# Shaping an antibody against a bacterial response regulator

An aspartate sits on a short loop between helices, with a methionine and leucines beside it and arginines farther out. This patch belongs to the target, a response regulator transcription factor from Pseudomonadota, whose sequence here may cover just one domain. The binder is an antibody Fv. All structures and binding effects below come from computation rather than experiment.

Target sequence: MQGDTGPAETGAHEEAPSLLSPREKEVLALITKGFTTVEVARMLDLSHFTVRTFVRRIYSKLEVTSKAEAIYEARTLGLLNS

Starting design: VH: EVQLQQSGPVLVKPGASVKISCKASGYNFTGDAVHWVRQSNGKSLEWIGRIIPVIDLISYKHNFKDKASLTVDKSSSTAYMELHSLTSEDSAVYYCARNRGAYWGQGTTLTVSS VL: QAVVTQESALTTSPGETVTLTCRSSTGADFDTTDINWVQEKPDHLFTGLIAGTSNRFPGVPARFSGSLIGDKAALTITGAQTEDEAIYFCALNFDTLLVFGGGTKLTVL

Numbering runs sequentially along each chain. Residues marked heavy or light are the antibody's, and all others are the target's. Each trial is built on and compared with the baseline, the best design so far.

## 1. What does light Thr26→Tyr + light Thr96→Met do?

Predicted affinity decreases sharply. Light Thr96, in CDR-L3, rests against target Pro22 in the baseline, while light Thr26 has no lasting contact. Both replacements are bulkier, but the variant cannot be placed reliably, so the cause stays unclear.

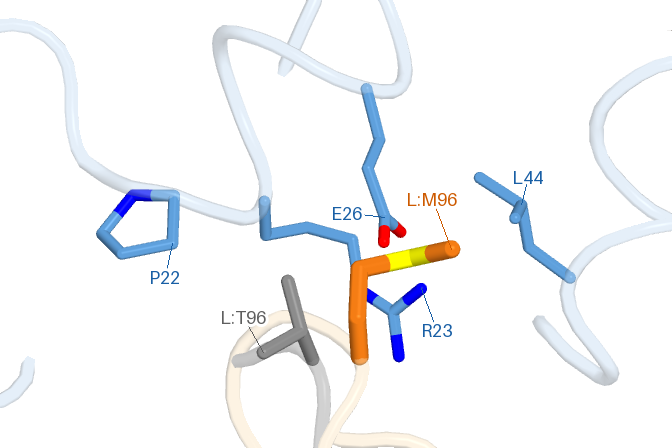
Light Thr96→Met is overlaid on the earlier pose near target Pro22 and Arg23, with the old side chain gray, the new one orange and the target blue. The close-ups each come from a single predicted structure, whose polar contacts are dashed; the description keeps to bonds found in a majority of the models.

## 2. How does light Ala28→Val + light Asn93→Arg fare?

It scores below the baseline. Light Asn93 hydrogen-bonds to target Arg23, and light Ala28 makes no regular contact. An arginine facing another arginine could be repelled, though without a dependable model of the complex this is only an inference.

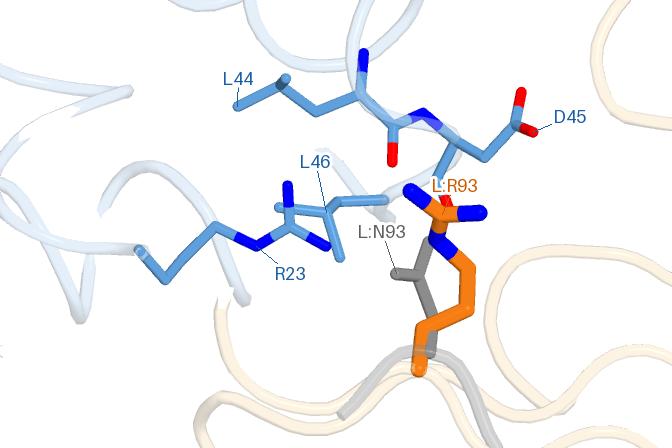
Light Asn93→Arg is overlaid on the earlier pose near target Arg23, Leu44, Asp45 and Leu46.

## 3. What comes of heavy Ala33→Thr + heavy Arg100→Asp + light Asp34→Pro?

The combination is predicted to weaken binding, and its placement is uncertain. In the baseline, heavy Ala33 grazes target Met43, heavy Arg100 holds Asp45 through a backbone hydrogen bond, and light Asp34 hydrogen-bonds to Ser47 and Thr50. Proline cannot reproduce those side-chain bonds, and a new aspartate might repel Asp45.

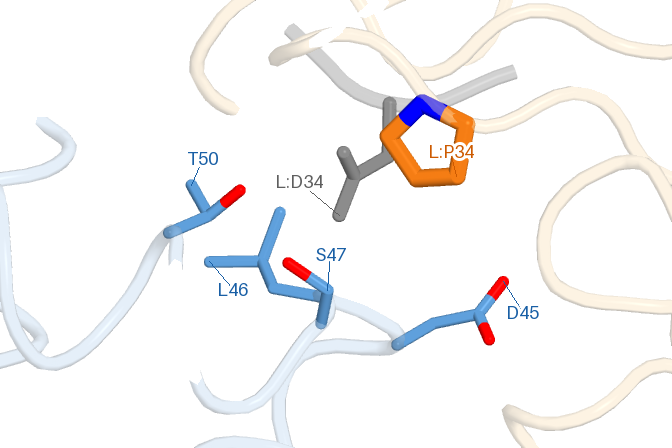
Light Asp34→Pro is shown with target Asp45, Leu46, Ser47 and Thr50.

## 4. What about heavy Ser59→Thr + light Gly27→Ile + light Thr32→Lys?

This variant is expected to be a weaker binder. Light Thr32 lies against target Thr53 and Phe54, whereas the lysine finds no stable partner, and the salt bridge from light Asp29 to Arg57 disappears. A positive charge may be unwelcome so near that arginine. Heavy position 59 still only brushes Glu26, and light position 27 stays out of contact.

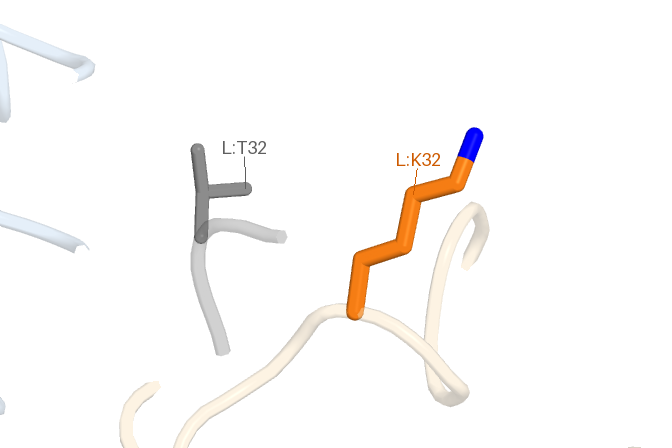
Light Thr32→Lys is shown with the old binder laid onto the new pose and no target residue near enough to draw.

## 5. How does heavy Asp32→Tyr + heavy Ile55→Leu compare?

Predicted affinity increases, and the pair becomes the baseline. Heavy Asp32 hardly reaches target Arg42, but the tyrosine settles against it, as aromatic rings often do with arginine. In CDR-H2, heavy Leu55 keeps the contacts with Leu30 and Lys33 and adds Ala29. Light Asp95 also gains a hydrogen bond to Ser21. Fuller packing is a plausible explanation, with neither change tested alone.

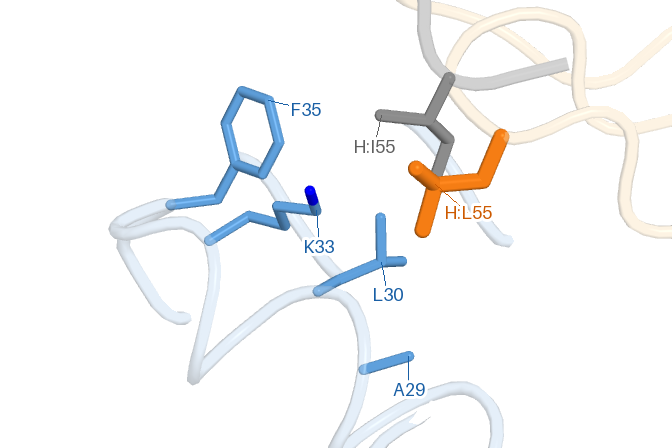
Heavy Ile55→Leu is shown with target Ala29, Leu30, Lys33 and Phe35.

## 6. What follows from heavy Arg50→Tyr + light Asp29→Glu?

The variant scores far below the baseline, with no trustworthy binding position. Heavy Arg50 forms a salt bridge with target Glu26, despite lying near the positive Arg23, and light Asp29 pairs with Arg57. Glutamate retains its charge while tyrosine has none, which makes the heavy change the likelier culprit.

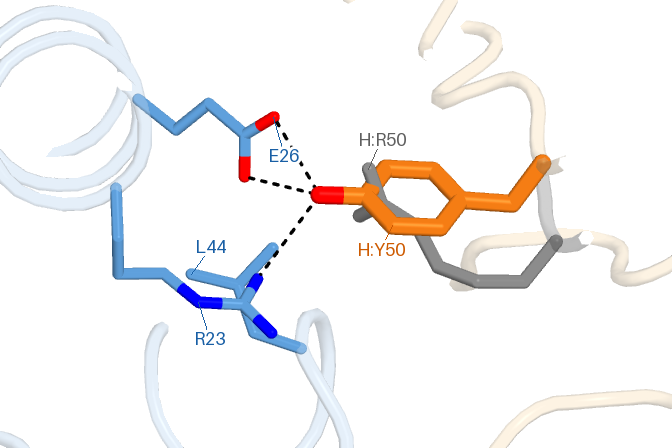
Heavy Arg50→Tyr is shown with target Arg23, Glu26 and Leu44.

## 7. Where does heavy Leu57→His + light Asp29→Glu lead?

The pair is predicted to be harmful. Light Glu29 preserves the salt bridge to target Arg57, but heavy His57 only skims Glu26, against which the leucine fits closely. Heavy Ile52 also loses Met43. New packing by heavy Leu55 and light Asp31 apparently cannot compensate. Light Glu29 appears in both this trial and the previous one, so it may share the blame.

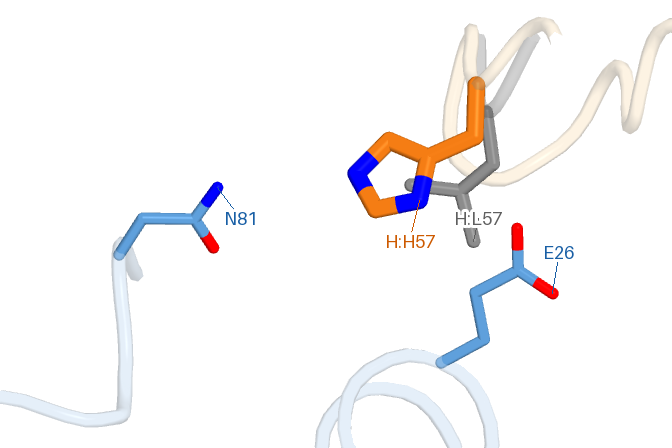
Heavy Leu57→His is shown with target Glu26 and Asn81.

## 8. What happens with heavy Gly31→Phe + heavy Ala33→Met?

Predicted affinity decreases. The larger CDR-H1 side chains do find partners, phenylalanine at target Phe35 and methionine at Leu44, and heavy Asn99 gains contacts with Arg42 and Asp45. However, the backbone hydrogen bond between heavy position 33 and Met43 goes, as does the bond from heavy His35 to Asp45. The added bulk may keep the antibody from seating closely.

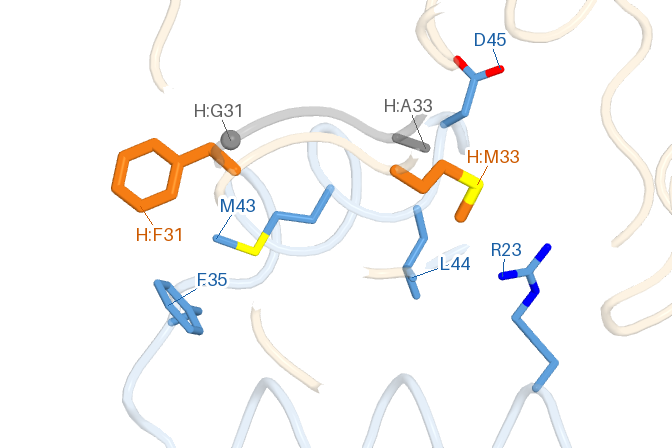
Heavy Ala33→Met and heavy Gly31→Phe are shown with target Phe35, Met43, Leu44 and Asp45.

## 9. What does light Thr32→Ile + light Asp34→Glu bring?

The result is expected to be a stronger binder, and both CDR-L1 changes carry forward. Isoleucine covers the same target residues as threonine, Thr53, Phe54 and Arg57, with a more hydrophobic surface. The longer glutamate keeps the hydrogen bonds to Ser47 and Thr50 and also packs against Thr50. Light Asp31 gains a salt bridge to Arg57. The benefit may come from refining an existing fit.

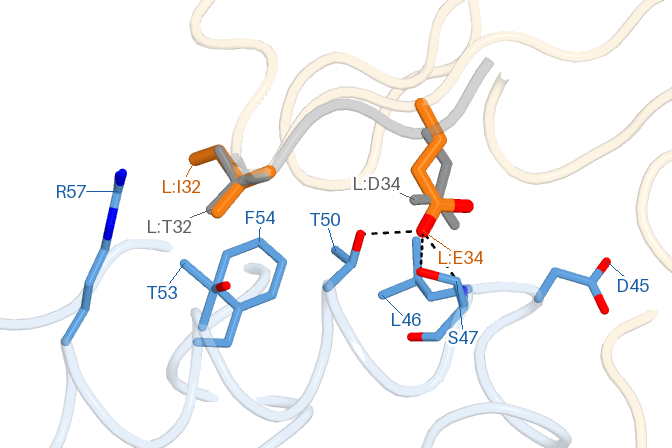
Light Asp34→Glu and light Thr32→Ile are shown with target Ser47, Thr50, Thr53, Phe54 and Arg57.

## 10. What is the effect of heavy Asn99→Ile + heavy Ala102→Ser?

These CDR-H3 changes are predicted to be harmless but offer no clear gain, so the baseline stays. Heavy Asn99 has only a glancing contact with target Asp45, and the isoleucine bonds to it through the backbone, which needs no polar side chain. Heavy Arg100 picks up Ser47, while heavy position 102 remains off the interface.

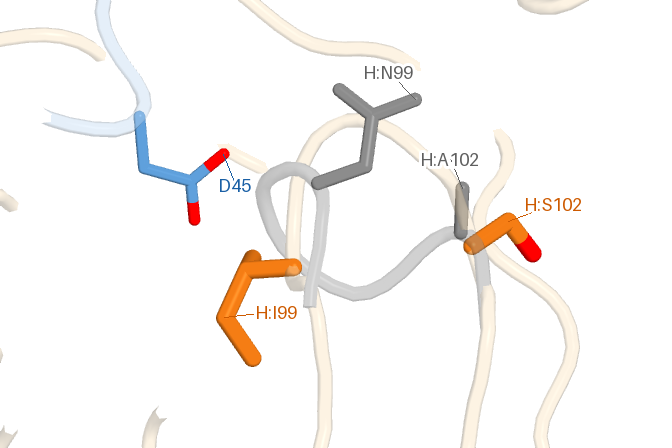
Heavy Asn99→Ile and heavy Ala102→Ser are shown near target Asp45, with the old binder laid onto the new pose.

## 11. How does heavy Leu55→Asn + heavy Asn99→Gln turn out?

It is predicted to weaken binding greatly. Polar asparagine scarcely meets target Leu30 and Lys33 and loses Ala29, and heavy Ile52 lets go of Met43. Heavy Gln99 makes a backbone bond to Asp45, as isoleucine does in trial 10 without harm. That points to the lost hydrophobic packing as the probable cause.

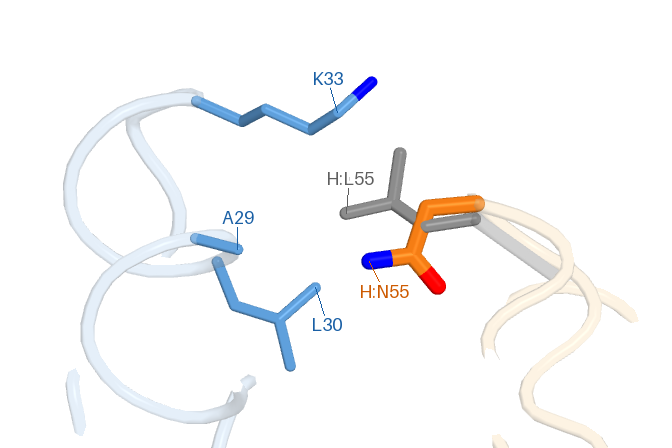
Heavy Leu55→Asn is shown with target Ala29, Leu30 and Lys33.

## 12. What does heavy Ala33→Lys + heavy His35→Tyr yield?

Predicted affinity decreases steeply. The lysine keeps the backbone bond to target Met43 and reaches Leu44 and Asp45, but brings a positive charge close to Arg23. Tyrosine gives up the histidine's hydrogen bond to Asp45, and CDR-H2 loses packing against Met43 and Ala29. Repulsion and crowding could both contribute.

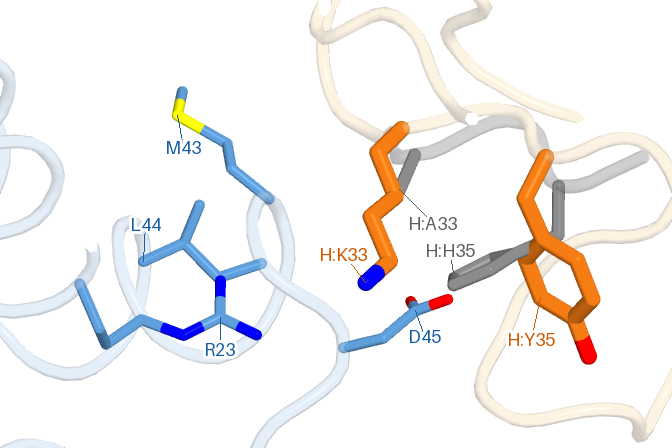
Heavy Ala33→Lys and heavy His35→Tyr are shown with target Arg23, Met43, Leu44 and Asp45.

## 13. What about heavy Gly31→Ile + light Glu34→Gln?

This design is expected to be a much weaker binder. Glutamine lacks the glutamate's charge and loses its hydrogen bonds to target Ser47 and Thr50, lying against Asp45 and Leu46 instead. Heavy Ile31 packs against Met43, but the antibody shifts, breaking the bonds from heavy Ala33 to Met43 and heavy His35 to Asp45. Either change could drive the movement.

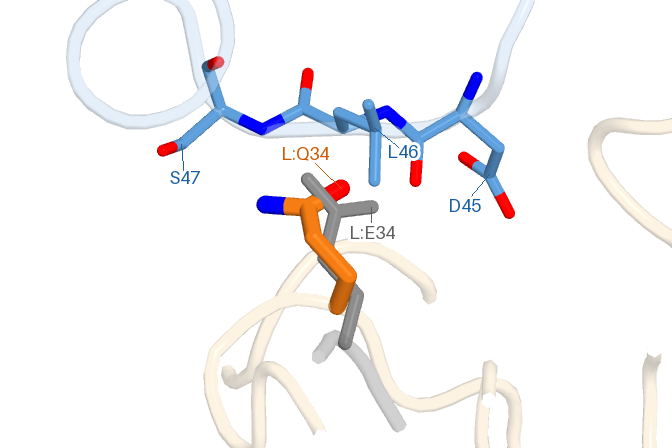
Light Glu34→Gln is shown near target Asp45, Leu46 and Ser47, with the old binder laid onto the new pose.

## 14. How does heavy Gly31→Asp + heavy Ala33→Lys + heavy Leu55→Phe fare?

The set is predicted to be very harmful, and no reliable arrangement of the complex emerges. Lysine may again sit badly near target Arg23, and phenylalanine may overfill the leucine's place beside Ala29, Leu30 and Lys33. Neither idea can be checked against contacts.

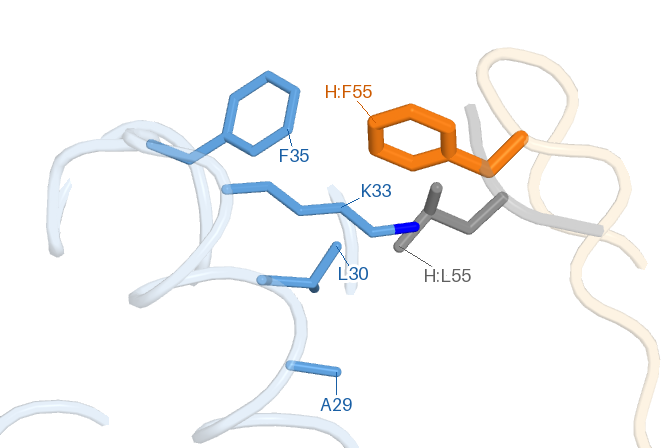
Heavy Leu55→Phe is shown with target Ala29, Leu30, Lys33 and Phe35.

## 15. What comes of heavy Gly31→Asp + heavy Tyr32→Arg?

It scores below the baseline. The aspartate lies against target Arg42 without forming a salt bridge. The arginine also packs there, as the tyrosine does in the baseline, but sets like charges side by side, which probably costs more than the extra contact provides.

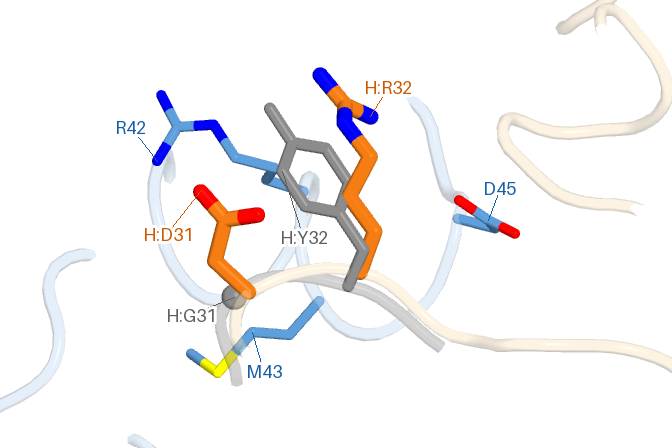
Heavy Tyr32→Arg and heavy Gly31→Asp are shown with target Arg42, Met43 and Asp45.

## 16. What does heavy Ala33→Gly + heavy Ile58→Leu + heavy Arg100→Thr do?

The combination is predicted to strengthen binding and becomes the baseline. Threonine keeps the backbone bond to target Asp45 and adds a side-chain hydrogen bond, and heavy Asn99 now bonds to Asp45 too. Glycine preserves the backbone bond to Met43, while heavy Leu58 just reaches Glu26. Smaller side chains may let the loops sit closer, although no single change can take the credit.

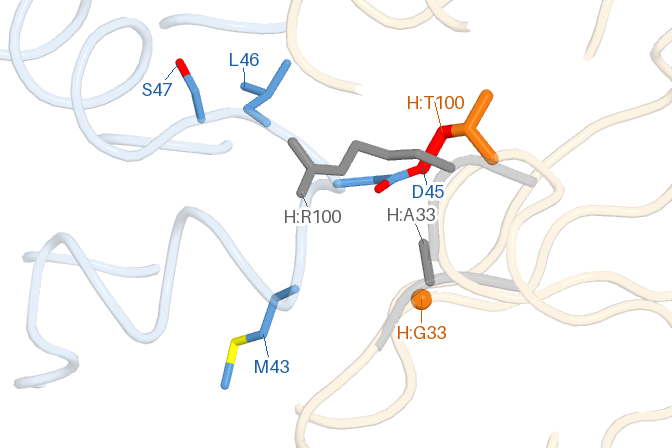
Heavy Arg100→Thr and heavy Ala33→Gly are shown with target Met43, Asp45, Leu46 and Ser47.

## Which design comes out best?

The design from trial 16, which also carries the changes from trials 5 and 9, scores far above the start and has a confidently modelled interface.

Final design: VH: EVQLQQSGPVLVKPGASVKISCKASGYNFTGYGVHWVRQSNGKSLEWIGRIIPVLDLLSYKHNFKDKASLTVDKSSSTAYMELHSLTSEDSAVYYCARNTGAYWGQGTTLTVSS VL: QAVVTQESALTTSPGETVTLTCRSSTGADFDITEINWVQEKPDHLFTGLIAGTSNRFPGVPARFSGSLIGDKAALTITGAQTEDEAIYFCALNFDTLLVFGGGTKLTVL

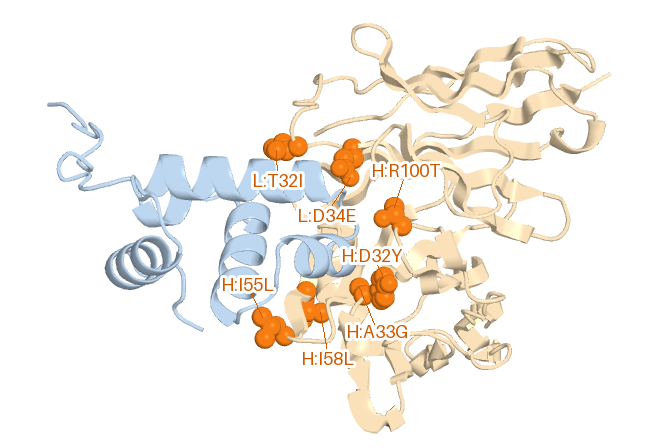
The final complex is shown with the target pale blue, the binder pale orange and the side chains that differ from the start as orange spheres.

## What does this target want from a binder?

Around the target's Asp45 loop, the predictions favor compact hydrogen-bonding partners: heavy Asn99 and Thr100 for Asp45, a small residue at heavy 33 against the Met43 backbone, and acidic light Glu34 for Ser47 and Thr50.

On either side, they favor hydrophobic packing. Heavy Ile52, Val54, Leu55 and Leu57 cover the surface that includes target Leu30, Phe35, Met43 and Leu44, light Ile32 meets Phe54, and aromatic heavy Tyr32 lies against Arg42. Light Asp95 and Thr96 hold the stretch around Pro22 and Arg23. Opposite charges complete the interface, with heavy Arg50 facing Glu26 and light Asp29 and Asp31 facing Arg57.

The predictions argue against new positive charges near the target's arginines, bulk at heavy 31 and 33, polar replacements for the leucines at heavy 55 and 57, and loss of the charge at heavy 50 or light 34. Because every trial combines changes, these preferences are inferences about individual positions.